# Side-chain swaps in a minibinder for a MogA/MoaB family protein

The target is a MogA/MoaB family molybdenum cofactor biosynthesis protein from Euryarchaeota, possibly a single domain of it. Its site is a largely helical surface, bordered by strands and loops, where nonpolar and charged side chains mingle.

Target sequence: MSSEEHKKGARKNLKYGIITVSTSRYNNSSSKINVPEQVDDLSGEILWKKVEGGGGKVVFYKIIPDDVGKIKDTLEDALGNNIDVILINGGTGLSKKDLTIETVEKMYEKKIDGFGEIFRYISFKDIGSPAILSRASGGVIGEKVIFAIPGSPKAAGLAMDELILKEAGHIVKHLEEN

Starting binder sequence: QSELQRIAMQLMRQIQEYFRQYEESDDPEEQRELERKMEQLYDELFEVMGEFAEEQGGGPDDPVSVFFIAQLDLNQ

Co-folded model of the target and the binder:
Amino acid sequence: MSSEEHKKGARKNLKYGIITVSTSRYNNSSSKINVPEQVDDLSGEILWKKVEGGGGKVVFYKIIPDDVGKIKDTLEDALGNNIDVILINGGTGLSKKDLTIETVEKMYEKKIDGFGEIFRYISFKDIGSPAILSRASGGVIGEKVIFAIPGSPKAAGLAMDELILKEAGHIVKHLEEN
Amino acid sequence: QSELQRIAMQLMRQIQEYFRQYEESDDPEEQRELERKMEQLYDELFEVMGEFAEEQGGGPDDPVSVFFIAQLDLNQ
Repeated sequence: MSSEEHKKGARKNLKYGIITVSTSRYNNSSSKINVPEQVDDLSGEILWKKVEGGGGKVVFYKIIPDDVGKIKDTLEDALGNNIDVILINGGTGLSKKDLTIETVEKMYEKKIDGFGEIFRYISFKDIGSPAILSRASGGVIGEKVIFAIPGSPKAAGLAMDELILKEAGHIVKHLEEN
Repeated sequence: QSELQRIAMQLMRQIQEYFRQYEESDDPEEQRELERKMEQLYDELFEVMGEFAEEQGGGPDDPVSVFFIAQLDLNQ
């Protein structure tokens, strides 16, 4: 795809789903949660604001615990909606309780190889010594693109500003044409 | 598969191996040397991605997007 074709080929007005994986925030919820502010989900707030600042719209938001079944079921729920991009944040570290990457990668029809490495590079250039960086993943199911990213406010901002907002419209357009 | 795309994948695997060694190291001198090696490999990776974007008929304005789309097509 040429540079000129790339600029012409970006979808606009993308619809997003946001899924926050956090056992502690899930356990602290006592009512139906519709927006991240209700459970002090700072990373979810940043994702939402960045989506809107980029011209997109958040049409799906859920907070769930670190659980394979919940991650799978909630992603499937989001896939059944009119959504172009699904952002999953949290549960991407290296501990046994970090289940997001392994769960979602089994669900991808196609993986965006290199997304995690490029995210790590961007983080490395920003903070210098990224030994504590958690993992990230990108993939496709049908005509929808899924990004799994760390659950910190800084990671959410970097992923949106440096990768997702720049690339999602082009990826979605490509999927619609093929 | 483009040779440039294959080279990019090799660079990513090598970066992953150095990162694993970095995470296991408790020697600050070894860690600094691994950081330098990884930084050099990342610079090479982005250069290769730029060359790949040119090979695909695009400019270097967004080599990341061109690369990501190519990875999706490869995995069909």

The binder had 76 residues in three helices. Each variant was made from the best design so far, called the reference, and compared with it. All structures and changes in binding described here were computed, not measured.

## Gly59 to Asp and Asp62 to Leu

Both binder positions lay in the loop before helix 3. Gly59 had no lasting target contact, while Asp62 hydrogen-bonded to target His6 but sat near the like-charged Glu167. The predicted binding call was a gain, and both swaps were carried forward. Leu62 rested against target Lys166, Glu167 and His170, while Asp59 stayed uninvolved. Trading charge repulsion for nonpolar contact probably helped, though neither swap was tested alone.

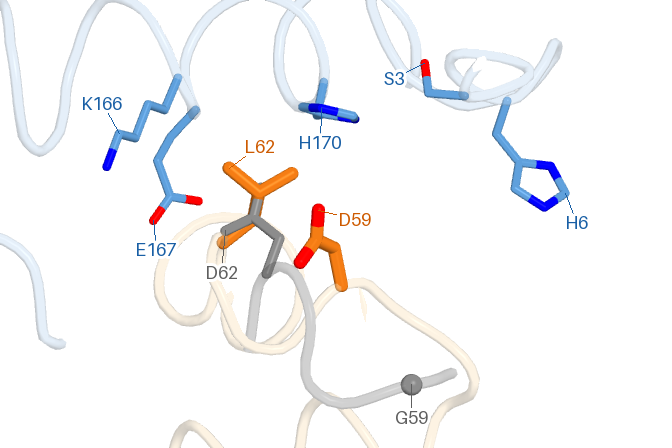
Asp62 to Leu and Gly59 to Asp near target His6, Lys166, Glu167 and His170, with old side chains gray, new ones orange and target residues blue. Here and below, any dashes link polar atoms that lie close in one sampled model; only those that persist from model to model count as bonds in the text.

## Leu45 to Gln and Asp73 to Tyr

Binder Leu45, in helix 2, lay against target Glu117, and Asp73, in helix 3, grazed target His174. In the model, this variant looked like a large step backward. It could not be placed reliably on the target, so the contacts offered no explanation.

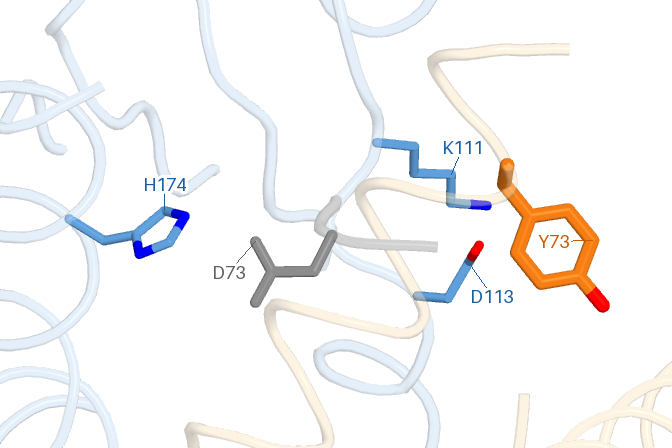
Asp73 to Tyr, overlaid on the reference pose, near target Lys111, Asp113 and His174.

## Glu35 to Leu, Asp43 to Glu and Ile69 to Met

In binder helix 2, Glu35 touched target Ile132 and Asp43 formed a salt bridge with target Lys125. In helix 3, Ile69 leaned on target His174. Predicted binding was far worse than that of the reference. No dependable binding mode emerged, and no single swap could be blamed.

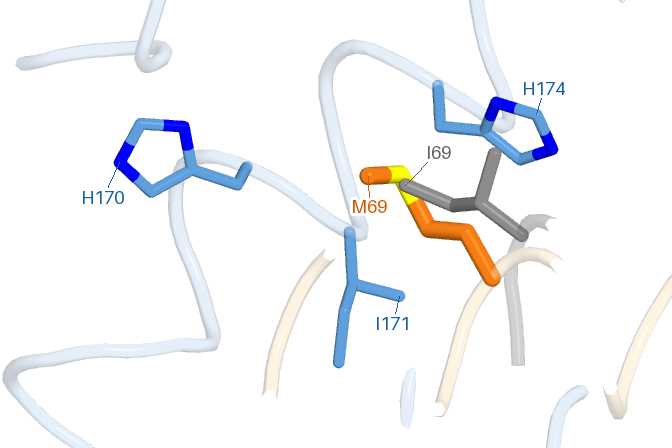
Ile69 to Met near target His170, Ile171 and His174.

## Asp43 to Asn, Phe67 to Met and Phe68 to Tyr

Binder Asp43 paired with target Lys125. In helix 3, Phe67 brushed target Asp113, and Phe68 nestled among target Lys110, Ile112, Val140 and Ile171. The computed verdict was a large loss, with the binder's placement uncertain. Removing a charge partner or pushing a hydroxyl into a greasy patch may have been costly.

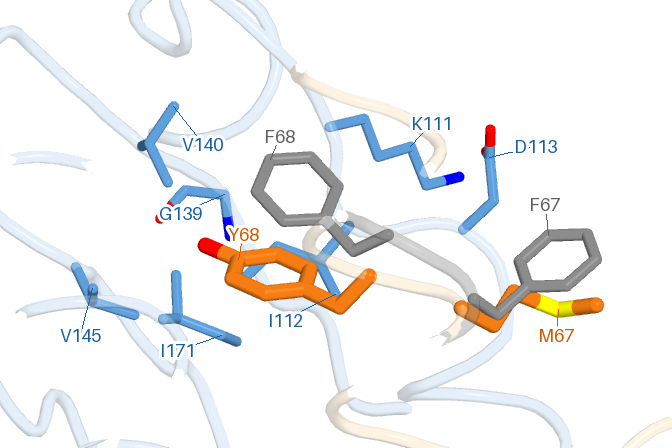
Phe68 to Tyr and Phe67 to Met, overlaid on the reference pose, near target Ile112, Asp113, Val140 and Ile171.

## Asp43 to Tyr, Phe46 to Ile and Phe68 to Gln

This variant altered the same salt bridge and helix 3 ring, along with binder Phe46, which covered target Ile118 and Tyr121 from helix 2. It looked like a severe setback in the prediction, again without a trustworthy arrangement. Losing both aromatic rings and the charge plausibly removed too much support.

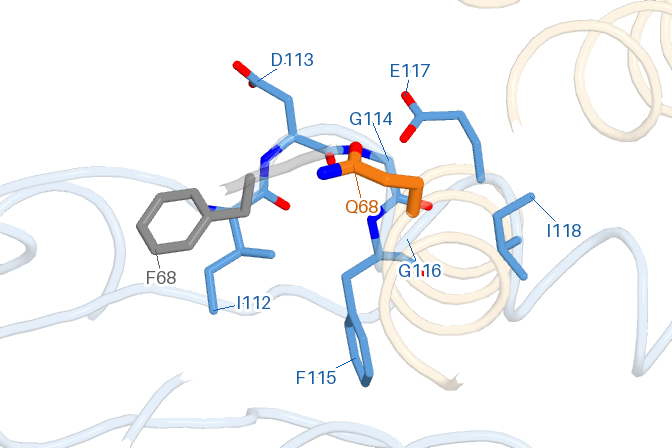
Phe68 to Gln, overlaid on the reference pose, near target Ile112, Phe115 and Ile118.

## Phe19 to Tyr, Glu39 to Gly and Phe68 to Ala

Binder Phe19, in helix 1, touched target Leu94 and Leu133. Glu39, in helix 2, met target Phe124, and Phe68 occupied its nonpolar patch. Binding was expected to be weaker than the reference's. Tyr19 exchanged target Leu133 for Ile132, Gly39 scarcely reached Phe124, and Ala68 retained only Ile112 and Ile171. The smaller side chains probably left useful surface uncovered.

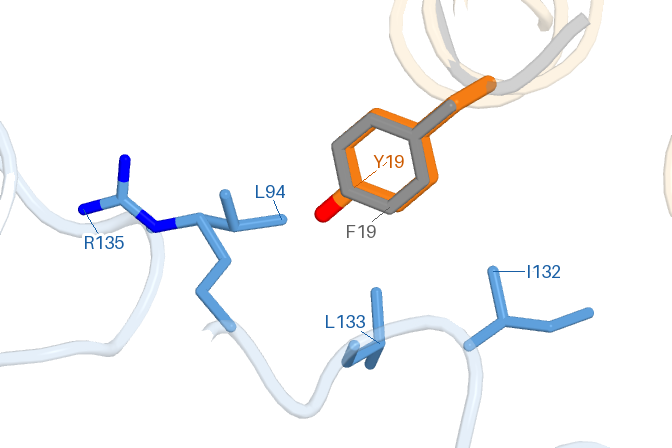
Phe19 to Tyr near target Leu94, Ile132, Leu133 and Arg135.

## Glu39 to Met and Tyr42 to Phe

In binder helix 2, Glu39 touched target Phe124, while Tyr42 lay against target Glu117, Arg120 and Tyr121 and hydrogen-bonded to Arg120. The predicted call was a loss. Met39 added target Tyr121, but Phe42 kept only that residue and lacked the hydroxyl for the hydrogen bond. The cost could have come from either swap.

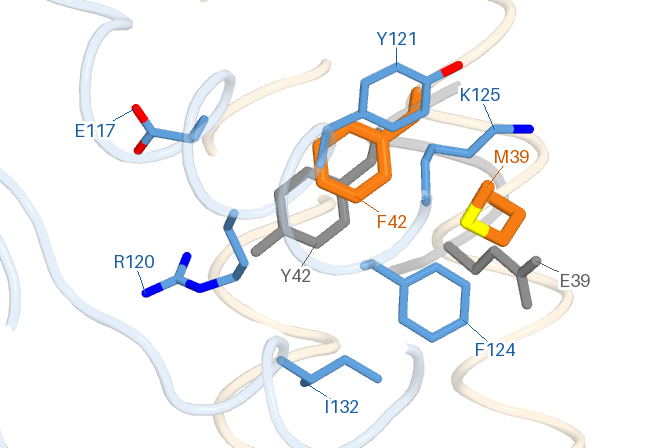
Tyr42 to Phe and Glu39 to Met near target Glu117, Arg120, Tyr121 and Phe124.

## Gln16 to Arg, Tyr42 to Phe and Pro63 to Lys

Binder Gln16, in helix 1, hydrogen-bonded to target Glu117, and Tyr42 to target Arg120. Pro63, in helix 3, skimmed target Glu167. The modelled variant looked like an improvement, and all three swaps entered the reference.

Arg16 formed salt bridges with target Asp113 and Glu117, Phe42 lay against Glu117, Ile118 and Tyr121, and Lys63 had no lasting partner. A positive charge between two acids was the likeliest benefit, though it was not isolated. Phe42 had now appeared in both a loss and a gain, leaving its own contribution unclear.

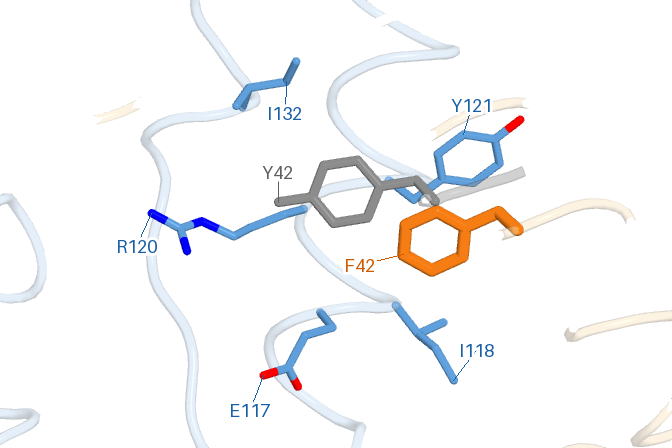
Tyr42 to Phe near target Glu117, Ile118, Arg120 and Tyr121.

## Phe42 to Leu and Leu72 to Met

Binder Phe42 spanned target Glu117, Ile118 and Tyr121, while Leu72, in helix 3, touched target Lys110, Ile112 and Val140. Computed binding fell below that of the reference. Leu42 reached target Arg120 but left Ile118 and Tyr121, and Met72 traded Ile112 for His174 and Leu175. A flat ring may have suited the surface at position 42 better than a branched chain.

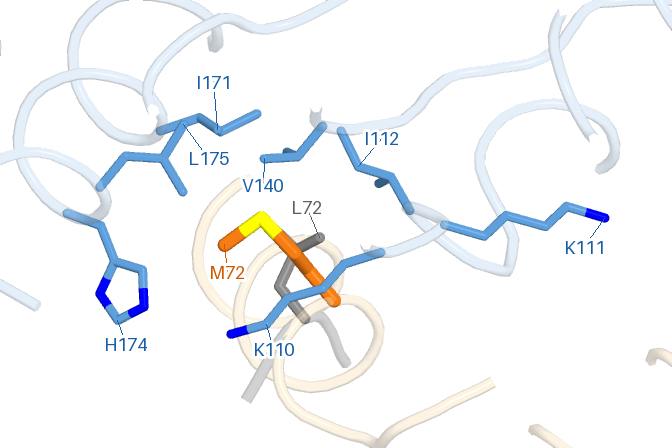
Leu72 to Met near target Lys110, Ile112, Val140, His174 and Leu175.

## Glu35 to Leu

Binder Glu35 now touched target Phe124 and hydrogen-bonded to target Ser129. The prediction for this lone swap was a loss. Leu35 met target Phe124 and Ile132 but could not form the hydrogen bond, and binder Glu39 lost touch with Phe124. The added nonpolar contact apparently did not repay those costs.

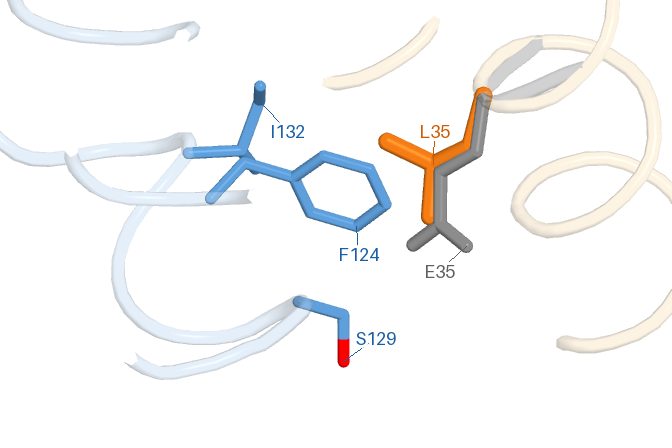
Glu35 to Leu near target Phe124, Ser129 and Ile132.

## Phe19 to Arg, Phe42 to Met and Asp73 to Asn

Binder Phe19 lay against target Glu117, Arg120 and Ile132, Phe42 spanned target Glu117, Ile118 and Tyr121, and Asp73 hydrogen-bonded to target His174. The variant looked much poorer in the model. Asn73 kept the hydrogen bond, but Met42 left target Glu117 and Ile118. Arg19 brought a positive charge beside target Arg120, which lost its salt bridge to binder Glu23. Repulsion probably compounded the loss of both rings.

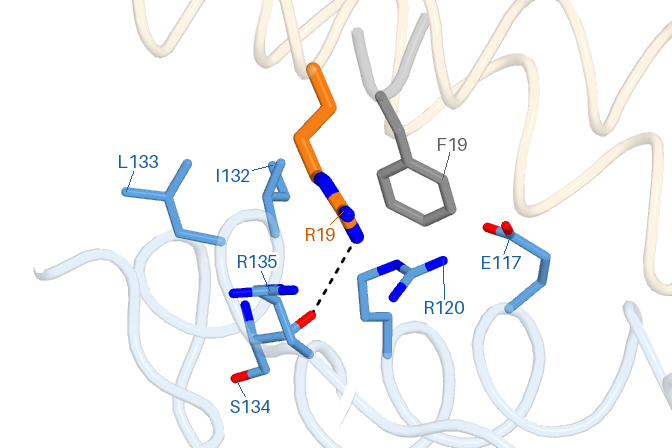
Phe19 to Arg near target Glu117, Arg120, Ile132 and Arg135.

## Met12 to Phe and Gly57 to Ala

Binder Met12, in helix 1, rested on target Gly114 and Glu117, and the loop residue Gly57 grazed target Lys7. Predicted binding was weaker than the reference's. Phe12 added target Asp113 and Ala57 had no lasting contact, while binder Arg16 lay less closely against target Glu117 and Leu62 left His170. The rigid ring or the stiffer loop may have disturbed the fit.

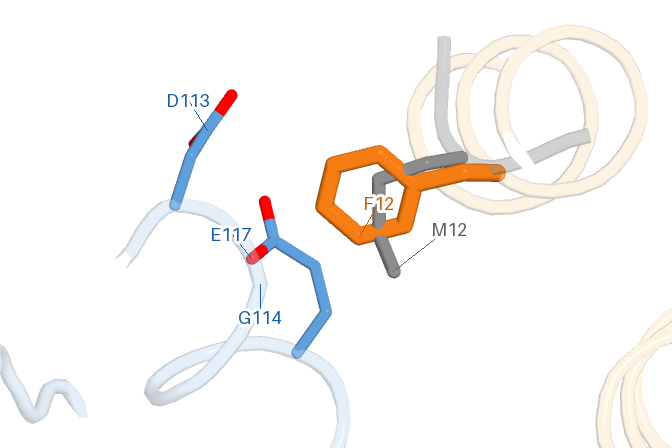
Met12 to Phe near target Asp113, Gly114 and Glu117.

## Leu72 to Asp

Binder Leu72 touched target Lys110, Ile112 and Val140. The computed call was a gain, and Asp72 joined the reference. It gave up target Ile112 and Val140 for a salt bridge with Lys110 and a hydrogen bond to His174. The whole binder shifted, bringing Met9 and Met12 against target Asp113 and drawing Phe19 away from Glu117 and Arg120. This edge of the nonpolar patch seemed to reward polar pairing, although the shift may also have contributed.

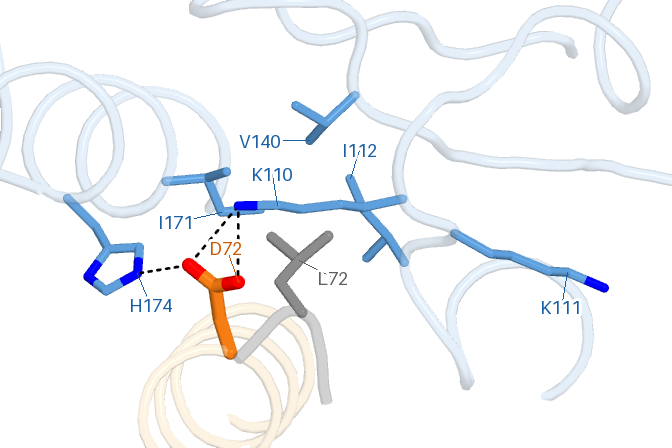
Leu72 to Asp near target Lys110, Ile112, Val140 and His174.

## Arg32 to Glu and Ile69 to Met

Binder Arg32, in helix 2, had no lasting target partner, and Ile69 touched target Met1 and His174. The variant looked like a major step backward in the prediction, and its position on the target was unresolved. It shared Met69 with an earlier large loss, but the charge reversal could also have mattered.

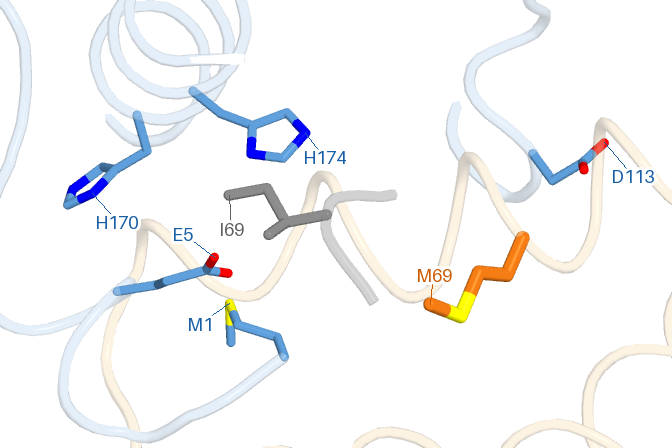
Ile69 to Met, overlaid on the reference pose, near target Met1, His170 and His174.

## Glu39 to Met, Phe67 to Val and Ile69 to Met

Binder Glu39 met target Phe124 and Ile132, Phe67 brushed target Asp113, and Ile69 touched target Met1 and His174. Binding was expected to be far weaker than the reference's. Each new side chain kept the old neighbours, so the local contacts explained little. Elsewhere, binder Arg16 lost its salt bridge to target Asp113.

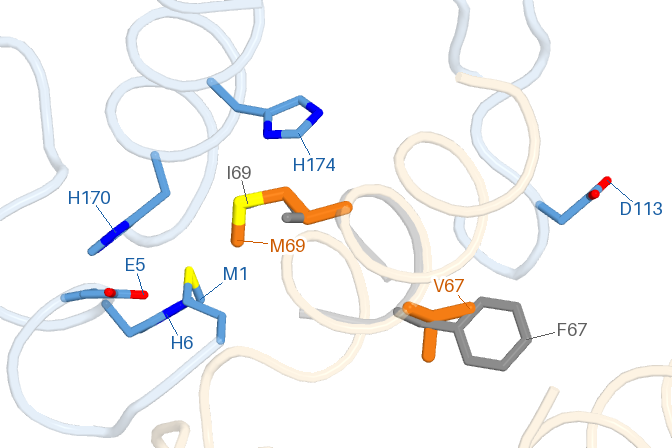
Ile69 to Met and Phe67 to Val near target Met1, Asp113 and His174.

## Glu39 to Met and Ser65 to Phe

Binder Glu39 touched target Phe124 and Ile132. Ser65, in helix 3, lay against target Ile171 and hydrogen-bonded to Glu167 through both side chain and backbone. The predicted call was a large loss. Met39 exchanged target Ile132 for Tyr121. Phe65 reached target His170 but kept only the backbone bond, and binder Val64 lost its own bond to Glu167. The bulky ring probably disrupted a close polar fit.

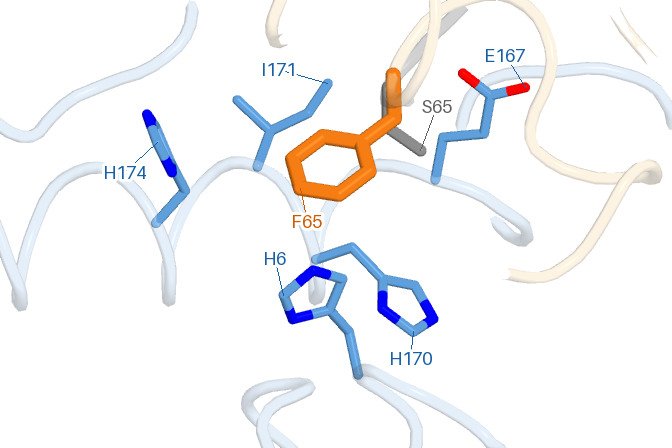
Ser65 to Phe near target Glu167, His170 and Ile171.

## Glu39 to Met and Asp72 to Leu

Binder Glu39 lay against target Phe124 and Ile132, while Asp72 paired with target Lys110 and His174. In the model, this variant looked like a step backward. Met39 touched target Tyr121, Phe124 and Lys125. The binder shifted again, and Leu72 regained target Ile112 and Val140 at the expense of the polar bonds. This agreed with the earlier preference for Asp72, though Met39 may have shared the cost.

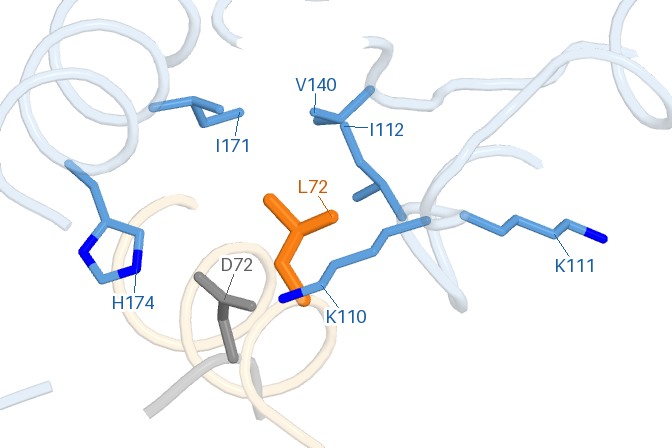
Asp72 to Leu near target Lys110, Ile112, Val140 and His174.

## The resulting design and what the target favors

The best design carried Gln16 to Arg, Tyr42 to Phe, Gly59 to Asp, Asp62 to Leu, Pro63 to Lys and Leu72 to Asp. Its predicted binding was far better than the starting binder's, and its interface was modelled with confidence.

Final binder sequence: QSELQRIAMQLMRQIREYFRQYEESDDPEEQRELERKMEQLFDELFEVMGEFAEEQGGDPDLKVSVFFIAQDDLNQ

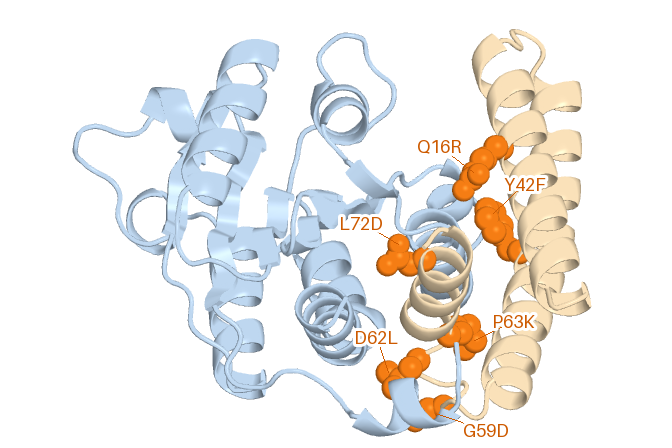
The final complex, with the target pale blue, the binder pale orange and side chains that differ from the start as orange spheres.

The predictions favored an aromatic core: binder Phe19 near target Leu94 and Leu133, Phe42 and Phe46 over target Ile118 and Tyr121, and Phe68 among target Ile112, Val140 and Ile171. Around it they favored complementary partners: binder Arg16 for target Asp113 and Glu117, Asp43 for Lys125, and Asp72 for Lys110 and His174. Near target Glu167, they preferred a nonpolar residue at binder position 62 and a small hydrogen-bonding one at 65.

They disfavored smaller or more polar replacements for the core rings, a positive charge beside target Arg120, bulk at binder position 65, and leucine in place of the hydrogen-bonding Glu35. Methionine at binder position 39 or 69 appeared only in predicted losses, though never alone. Only Asp72 and Glu35 were supported by single swaps, so the other preferences remain inferences from combined changes and modelled contacts.